Reshaping a minibinder against RNA pyrophosphohydrolase

A tryptophan on a surface loop is the most distinctive residue of this site on RNA pyrophosphohydrolase from Gammaproteobacteria. Nearby lies a helix bearing a phenylalanine, a histidine and several positive charges. All structures and binding outcomes here were computational estimates, and none was measured.

Target sequence: MIDRDGFRPNVGIILLDNAGQVFWAKRTRGNGWQFPQGGINTDESPEEAMFRELYEEVGLKPHHVDVLGSTPGWLKYQLPKKFHKRDSDPSFVGQKQVYYLLKLLEDESKVDFNTTQKPEFEDYRWVNFWYPAENVIHFKKGVYKRALKHLEFLTKQI

Starting binder, 84 residues: VTPRQRRRARALLRAAIRVLRRRGFRDEADLFDAHPDAVIDFYFALRGGPDEDDDFDLDPDTRDEMLARYFRVLARLFRRRLAQ

Predicted structure:
């Protein structure tokens, strides 16, 4: 569902390990590495969408993580037209995202990319907290910097 | 920090206090009410500068939950600063 300004609601996931590093995942299709993310369905809260995407993309259940916090509202980015789906709505401009900061409470062996028939990711690494802001595809760098800046102080709970 | 940036931070602080009170976090709200300028300065220091504008068109209950969680952490850290 696209809003009046052409932005699709979406959640992102920043998952910490015990060392304060973040989960950085390689897409099965397409190019590059990113945080887990996904669209918010009609009648789904952002938190519900976050836990659904966490399970679908990373194989983790709610009790496997601690929710440290989230960004306080939408962070928007425009998607260049060459990355639009062929049948996308002509009014589509980009995504608007809420990012959740989570901490893994279990061993990383609980990560499972094969919970669905079409895995989103095929590999992952733990990287420094700020690494993704400089290493994600260019049109997401601004949103990543803003999300990490908003959430960094929440890591001091751990 | 510009006067405009500081005015926005005050507006955010007032919103935070309202959200904390609505969610029953009276101690945190009272802390912020007692030290408004110090809280703003502490917030800027933690974030490395003033906020950018964000879109807040989430439904009110969902947004309040997120903001309360966010500001409860800020209150805890600020309280530690005051104790030192």
């Amino acid at each position: 569902m696209i809003d009046r300004d052409g932005f699709r609601p979406n959640v992102g996931i920043i998952l910490l390990d015990n060392a304060g590093q973040v989960f950085w995942a390689k897409r099965t299709r397409g190019n590059g590495w990113q945080f887990p993310q996904g669209g918010i369905n009609t009648d789904e809260s952002p938190e519900e969408a976050m836990f659904r995407e966490l399970y679908e993309e990373v194989g983790l259940k709610p009790h496997h993580v601690d929710v440290l916090g989230s960004t306080p509202g939408w962070l928007k980015y425009q998607l260049p037209k060459k990355f639009h789906k062929r049948d996308s709505d002509p009014s589509f401009v980009g995504q608007k995202q809420v990012y959740y900061l989570l901490k893994l409470l279990e061993d990383e062996s609980k990560v499972d990319f094969n919970t669905t028939q079409k895995p989103e990711f095929e590999d992952y690494r733990w990287v420094n907290f700020w690494y993704p802001a400089e290493n994600v595809i260019h049109f997401k760098k601004g949103v990543y910097k803003r999300a990490l800046k908003h959430l960094e102080f929440l890591t001091k709970q751990i | 920090v510009t006067p405009r940036q500081r005015r926005r931070a005050r507006a955010l602080l007032r919103a935070a206090i309202r959200v904390l009170r609505r969610r029953g976090f009276r101690d945190e709200a009272d802390l912020f009410d007692a030290h408004p300028d110090a809280v703003i300065d502490f917030y800027f220091a933690l974030r490395g500068g003033p906020d950018e504008d964000d879109d807040f068109d989430l439904d009110p209950d969902t947004r309040d939950e997120m903001l309360a969680r966010y500001f409860r952490v800020l209150a805890r850290l600020f309280r530690r600063r005051l104790a030192q």

The starting binder laid its third and fourth helices against the target's Phe153, while the acidic loop between them reached the target's Trp74, Lys76 and Arg146. Each trial altered the incumbent, meaning the best binder so far, and was compared with it.

Trial 1 changed leucine 58 to phenylalanine in the loop and tyrosine 70 to phenylalanine in helix 4, and was predicted to impair binding. Leu58 had rested on the target's Trp74, while Tyr70 had touched target Phe153 and hydrogen-bonded to the backbone of His150. The variant could not be placed reliably. Phenylalanine lacks the hydroxyl for that bond, but either substitution could have been responsible.

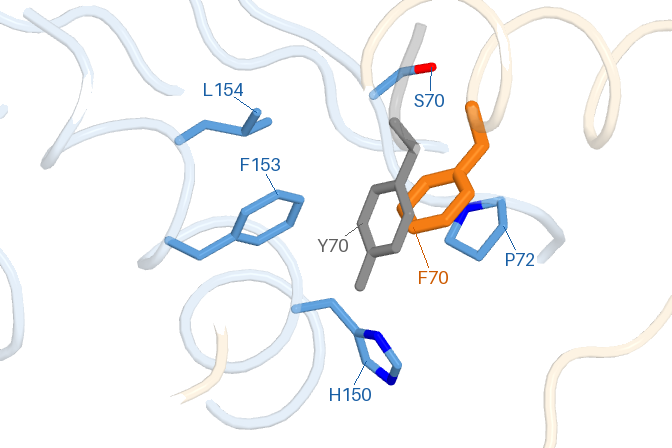
Tyrosine 70 to phenylalanine near target His150 and Phe153, with the old side chain gray, the new one orange and target residues blue. Dashes in these pictures mark polar contacts in a single prediction; the text follows the consensus of the predictions, so the two can differ.

Trial 2 combined leucine 58 to isoleucine with arginine 76 to glycine, leaving predicted affinity about the same. Ile58 only grazed the target's Pro72 and Gly73, and Gly76 gave up a faint helix 4 contact with target Gln157. Neither original side chain appeared essential, and the incumbent stayed.

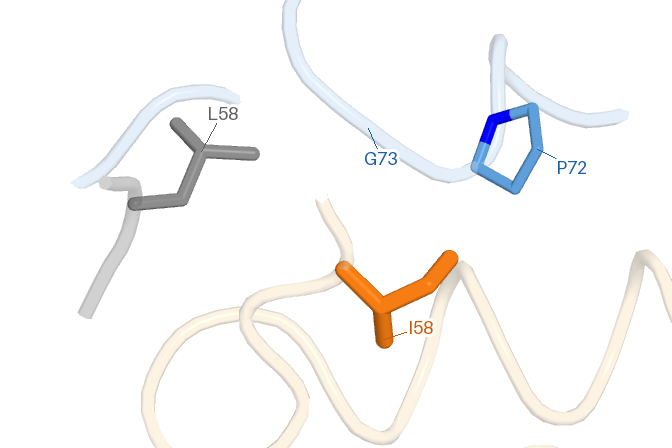
Leucine 58 to isoleucine by target Pro72 and Gly73, with the old binder overlaid on the new pose.

In trial 3, leucine 58 to glutamine and leucine 74 to phenylalanine made no real difference to predicted binding. Polar Gln58 found no lasting partner, whereas Phe74 in helix 4 leaned more fully on the target's Phe153, and binder Met66 reached target Trp74. Gains and losses may have cancelled, and the pair was not kept.

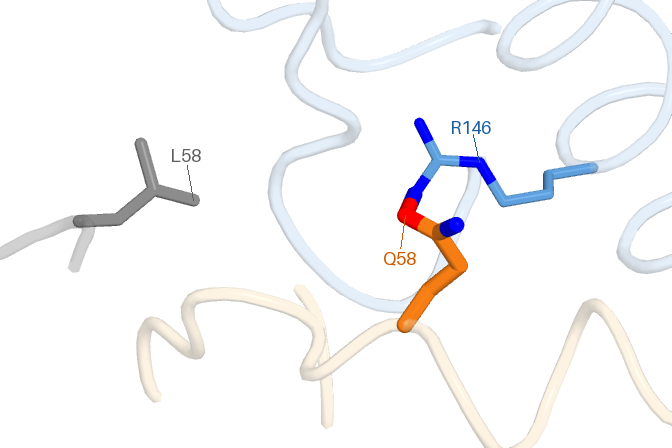
Leucine 58 to glutamine, shown with target Arg146 and the old binder overlaid on the new pose.

Trial 4 made two loop substitutions, glycine 48 to glutamate and aspartate 55 to leucine, which were predicted to destabilize the complex severely. Gly48 had barely met the target's Lys149, but Asp55 had paired backbones with target Trp74 and formed a salt bridge with Lys76. No dependable pose emerged. Leucine cannot make that bridge, though replacing a flexible glycine might also have strained the loop.

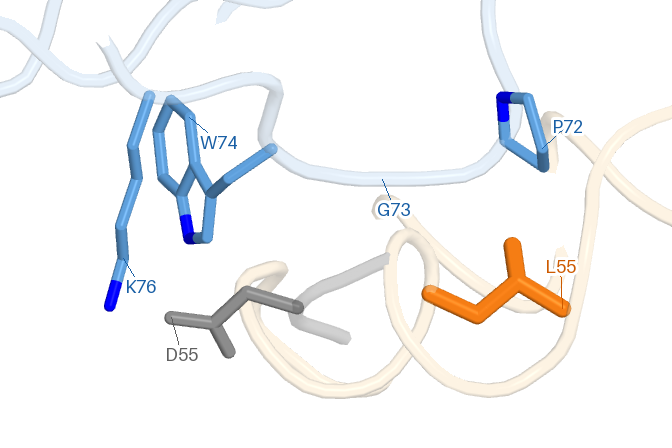
Aspartate 55 to leucine near target Trp74 and Lys76, with the variant overlaid on the earlier pose.

Leucine 58 to isoleucine returned in trial 5 with leucine 77 to serine, and the pair was expected to hurt binding. Leu77 in helix 4 had covered the target's Phe153 and Lys156, and the variant's position was uncertain. Since Ile58 had been tolerated in trial 2, suspicion fell on the small, polar serine, although it was never tested alone.

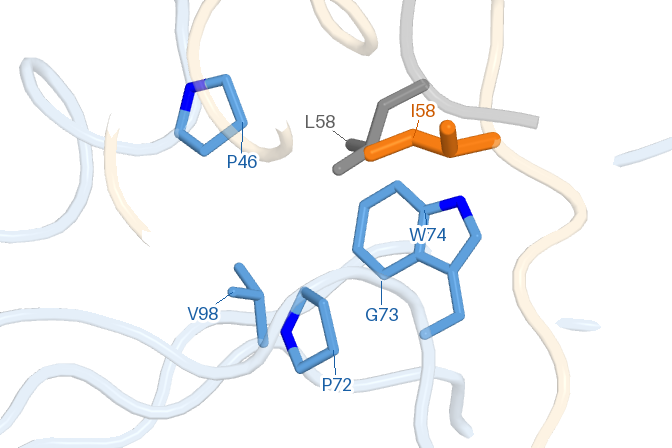
Leucine 58 to isoleucine near target Pro72, Gly73 and Trp74.

With methionine 66 to leucine and tyrosine 70 to phenylalanine in trial 6, the modelled interface deteriorated. Met66 in helix 4 had lain against the target's Pro46 and Val98, and no trustworthy pose showed whether leucine could do likewise. This second setback involving Phe70 hinted, without proof, that the tyrosine hydroxyl mattered.

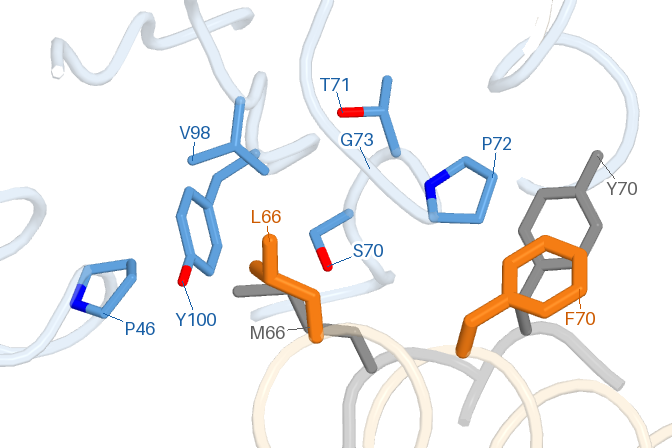
Methionine 66 to leucine and tyrosine 70 to phenylalanine near target Pro46, Pro72 and Val98.

Trial 7 tried arginine 47 to tryptophan and valine 73 to serine, and was expected to reduce affinity. Arg47 in helix 3 had hydrogen-bonded to the target's His150, close to the like charge of Lys149. Val73 in helix 4 had nestled against target Phe153, Leu154 and Gln157. With the new pose unresolved, excess bulk at 47 and lost hydrophobic contact at 73 both remained plausible causes.

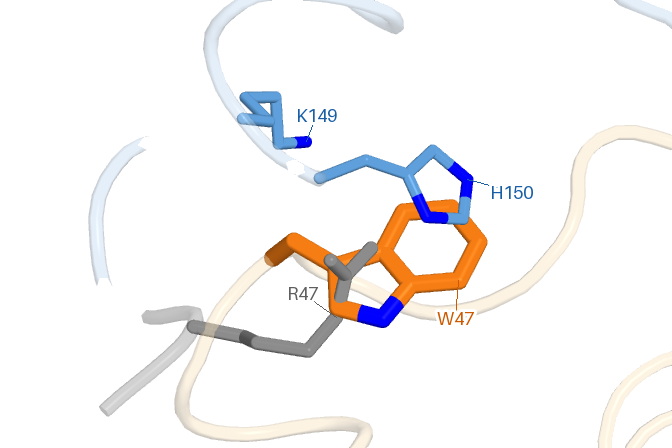
Arginine 47 to tryptophan beside target Lys149 and His150.

Phenylalanine 56 to tryptophan, alone in trial 8, was predicted to be roughly neutral. The larger loop residue stayed on the target's Pro72 and exchanged Gly73 for His150, while binder Met66 replaced Leu58 against target Trp74. The position seemed to accept either aromatic ring, and the incumbent remained.

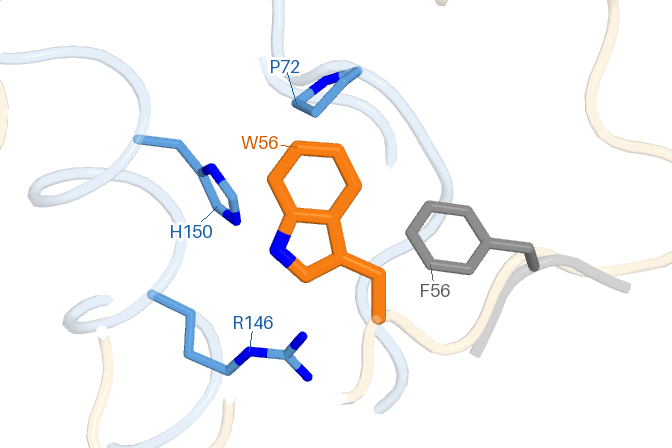
Phenylalanine 56 to tryptophan by target Pro72 and His150, with the old binder overlaid on the new pose.

Trial 9 introduced glutamate 52 to tyrosine and arginine 69 to tryptophan, and was predicted to impair binding. Glu52 in the loop had had no regular partner, while Arg69 in helix 4 had lain over Gly69 on a target strand. A rigid indole may fit there less easily than a flexible arginine, but no reliable pose was available to check.

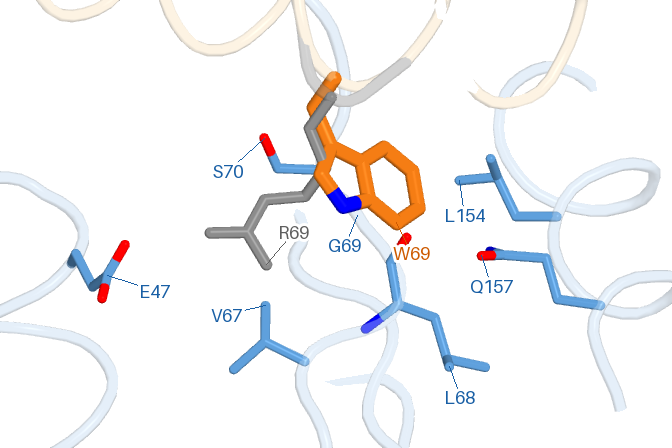
Arginine 69 to tryptophan near target Glu47, Val67 and Gly69, with the variant overlaid on the earlier pose.

In trial 10, leucine 74 to proline was expected to hurt binding badly. Leu74 had only brushed the target's Phe153, so that contact hardly explained the result. Proline cannot donate a backbone hydrogen bond and probably disrupted helix 4, consistent with the lack of a convincing pose.

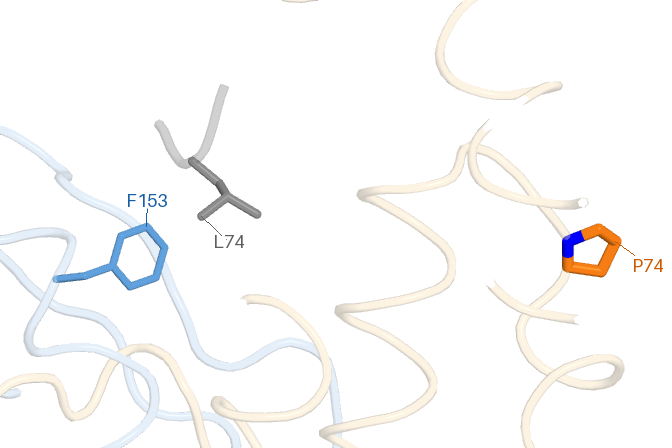
Leucine 74 to proline near target Phe153, with the variant overlaid on the earlier pose.

Trial 11 changed arginine 47 to alanine and was predicted to stabilize the complex greatly. The hydrogen bond to the target's His150 disappeared, but so did the positive charge beside Lys149, and the alanine settled on target Phe153. Relief of repulsion and a closer fit probably outweighed the lost bond. Tryptophan had also removed the charge, but was far bulkier and had come with a second substitution. The alanine variant became the incumbent.

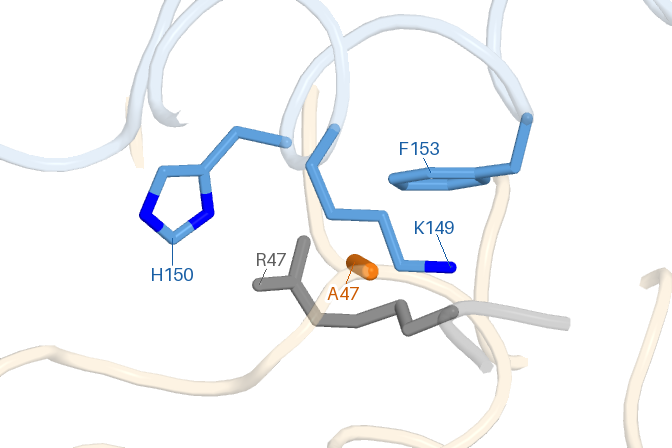
Arginine 47 to alanine beside target Lys149, His150 and Phe153.

Aspartate 53 to leucine and glutamate 65 to alanine, in trial 12, were expected to reduce affinity. Leu53 in the loop reached the target's Pro72, and Ala65 in helix 4 removed a like charge near target Glu47. However, the binder shifted. Its Glu52 gained a salt bridge to target Lys149, but its Asp51 lost one to Arg146 and its Ala47 left Phe153. Those losses apparently outweighed the gains.

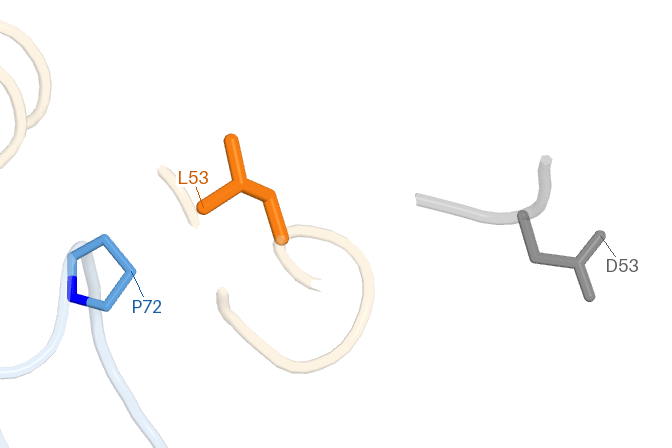
Aspartate 53 to leucine by target Pro72, with the old binder overlaid on the new pose.

Trial 13 altered helix 3 with tyrosine 43 to histidine and leucine 46 to lysine, and the modelled interface deteriorated sharply. His43 lost the tyrosine's light contacts with the target's Pro72 and His150. Lys46 gave up the leucine's hold on target Phe153 and grazed Lys149, while the binder's loop lost contacts with target Arg146 and Trp74. Adding positive charge beside this basic helix was a plausible cause, though not an isolated one.

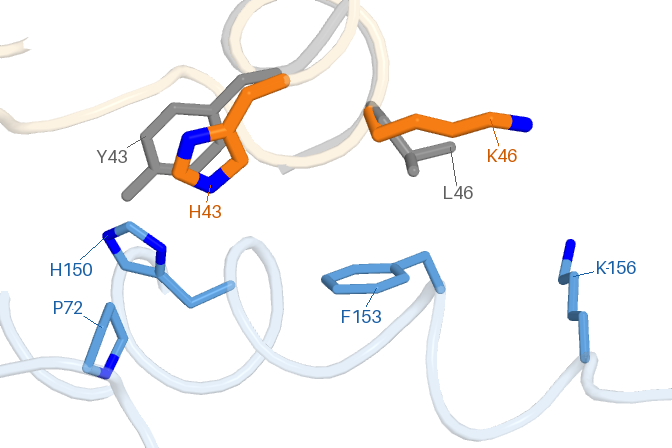
Leucine 46 to lysine and tyrosine 43 to histidine near target Pro72, His150 and Phe153.

Tyrosine 70 to histidine, in trial 14, was predicted to destabilize the complex. In the incumbent, Tyr70 had touched the target's Pro72, His150 and Phe153, hydrogen-bonding to both the backbone and side chain of His150. Histidine kept Phe153 and met Leu154, but bonded to the backbone of target Ser70 instead. Binder Arg69 also lost its salt bridge to target Glu47. Reaching His150 seemed to require tyrosine's length and hydroxyl together.

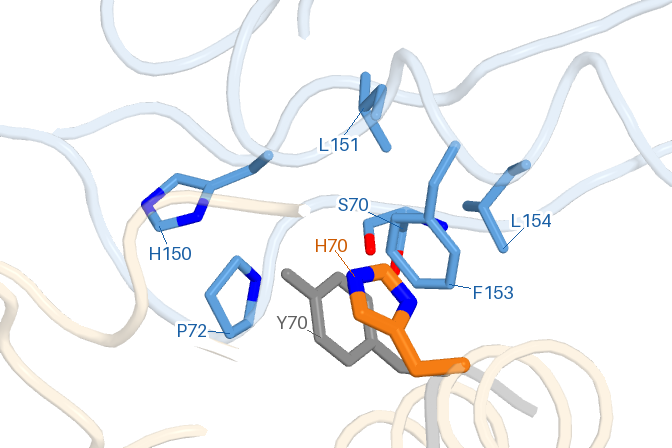
Tyrosine 70 to histidine among target Ser70, His150, Phe153 and Leu154.

Trial 15 paired leucine 46 to alanine with methionine 66 to asparagine, and was expected to enhance affinity. Ala46 only skimmed the target's Phe153, while Asn66 traded hydrophobic contact with target Pro72 and Val98 for a hydrogen bond to Ser70. Binder Asp51 gained a salt bridge to target Lys149 and a hydrogen bond to His150, although binder Tyr70 lost its bond to that histidine's side chain. The new polar links may explain the gain, but neither substitution could be credited alone. Both entered the incumbent.

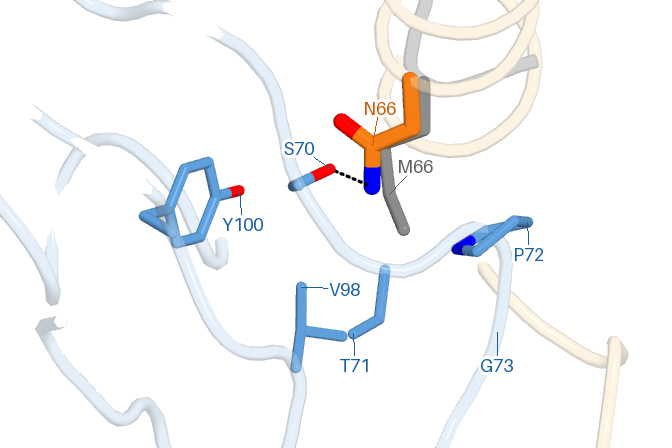
Methionine 66 to asparagine near target Ser70, Pro72 and Val98.

In trial 16, phenylalanine 56 to valine and leucine 58 to methionine were predicted to impair binding heavily. Val56 no longer reached the target's Pro72 and Gly73, although Met58 stayed on Trp74. Binder Asp51 and Asp54 lost their salt bridges to target Lys149 and Arg146, respectively. Given the earlier tolerance at 58, losing the ring at 56 was the likelier cause, perhaps because it had steadied the acidic loop.

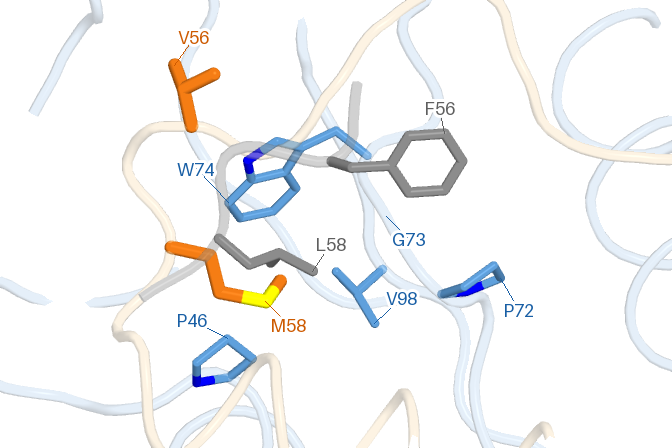
Leucine 58 to methionine and phenylalanine 56 to valine near target Pro72, Gly73 and Trp74.

Trial 17 changed alanine 46 to glycine and was expected to hurt binding greatly. Both residues made only slight contact with the target's Phe153, so direct packing explained little. Glycine may have loosened helix 3, and elsewhere binder Asp51 lost its bridge to target Lys149 while binder Val73 slipped off Phe153.

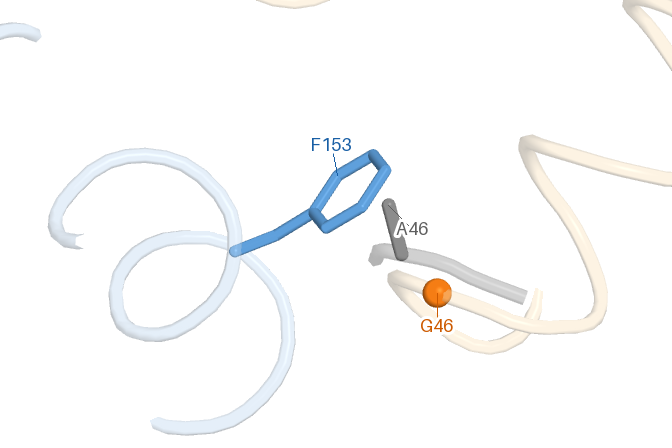
Alanine 46 to glycine near target Phe153.

The best design overall was that of trial 15, carrying leucine 46 to alanine, arginine 47 to alanine and methionine 66 to asparagine. It had a confidently modelled interface and was predicted to bind far better than the starting binder.

Final binder: VTPRQRRRARALLRAAIRVLRRRGFRDEADLFDAHPDAVIDFYFAAAGGPDEDDDFDLDPDTRDENLARYFRVLARLFRRRLAQ

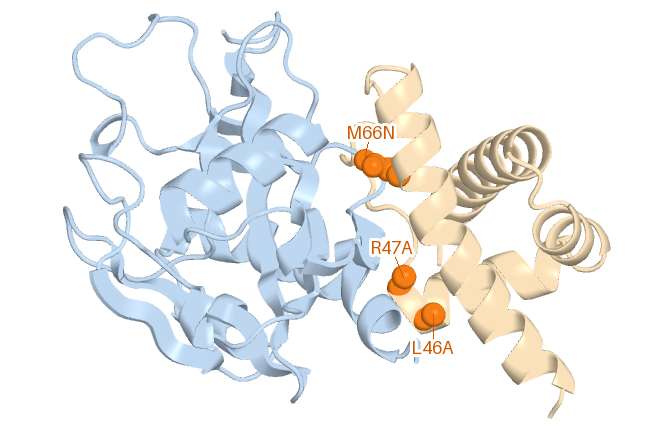
The whole final complex, with the target pale blue, the binder pale orange and the side chains that differ from the start as orange spheres.

The predictions favored nonpolar cover for the target's Phe153, supplied by binder Ala47, Val73, Leu74 and Leu77, together with a tyrosine at 70 that reached the target's His150 backbone. They favored an acidic loop, with Asp51, Asp53 and Asp54 facing the target's basic helix at Arg146 and Lys149, and Asp55 pairing with target Trp74 and Lys76. An aromatic ring suited binder position 56, against target Pro72, while 58 was more forgiving. Along helix 4, the best model had Asn66 bonded to target Ser70 and Arg69 bridged to target Glu47, and alanine served at binder position 46. The predictions argued against positive charge near the target's Lys149, proline or glycine at binder positions 74 and 46 respectively, and, more tentatively, serine in place of the hydrophobic residues around target Phe153.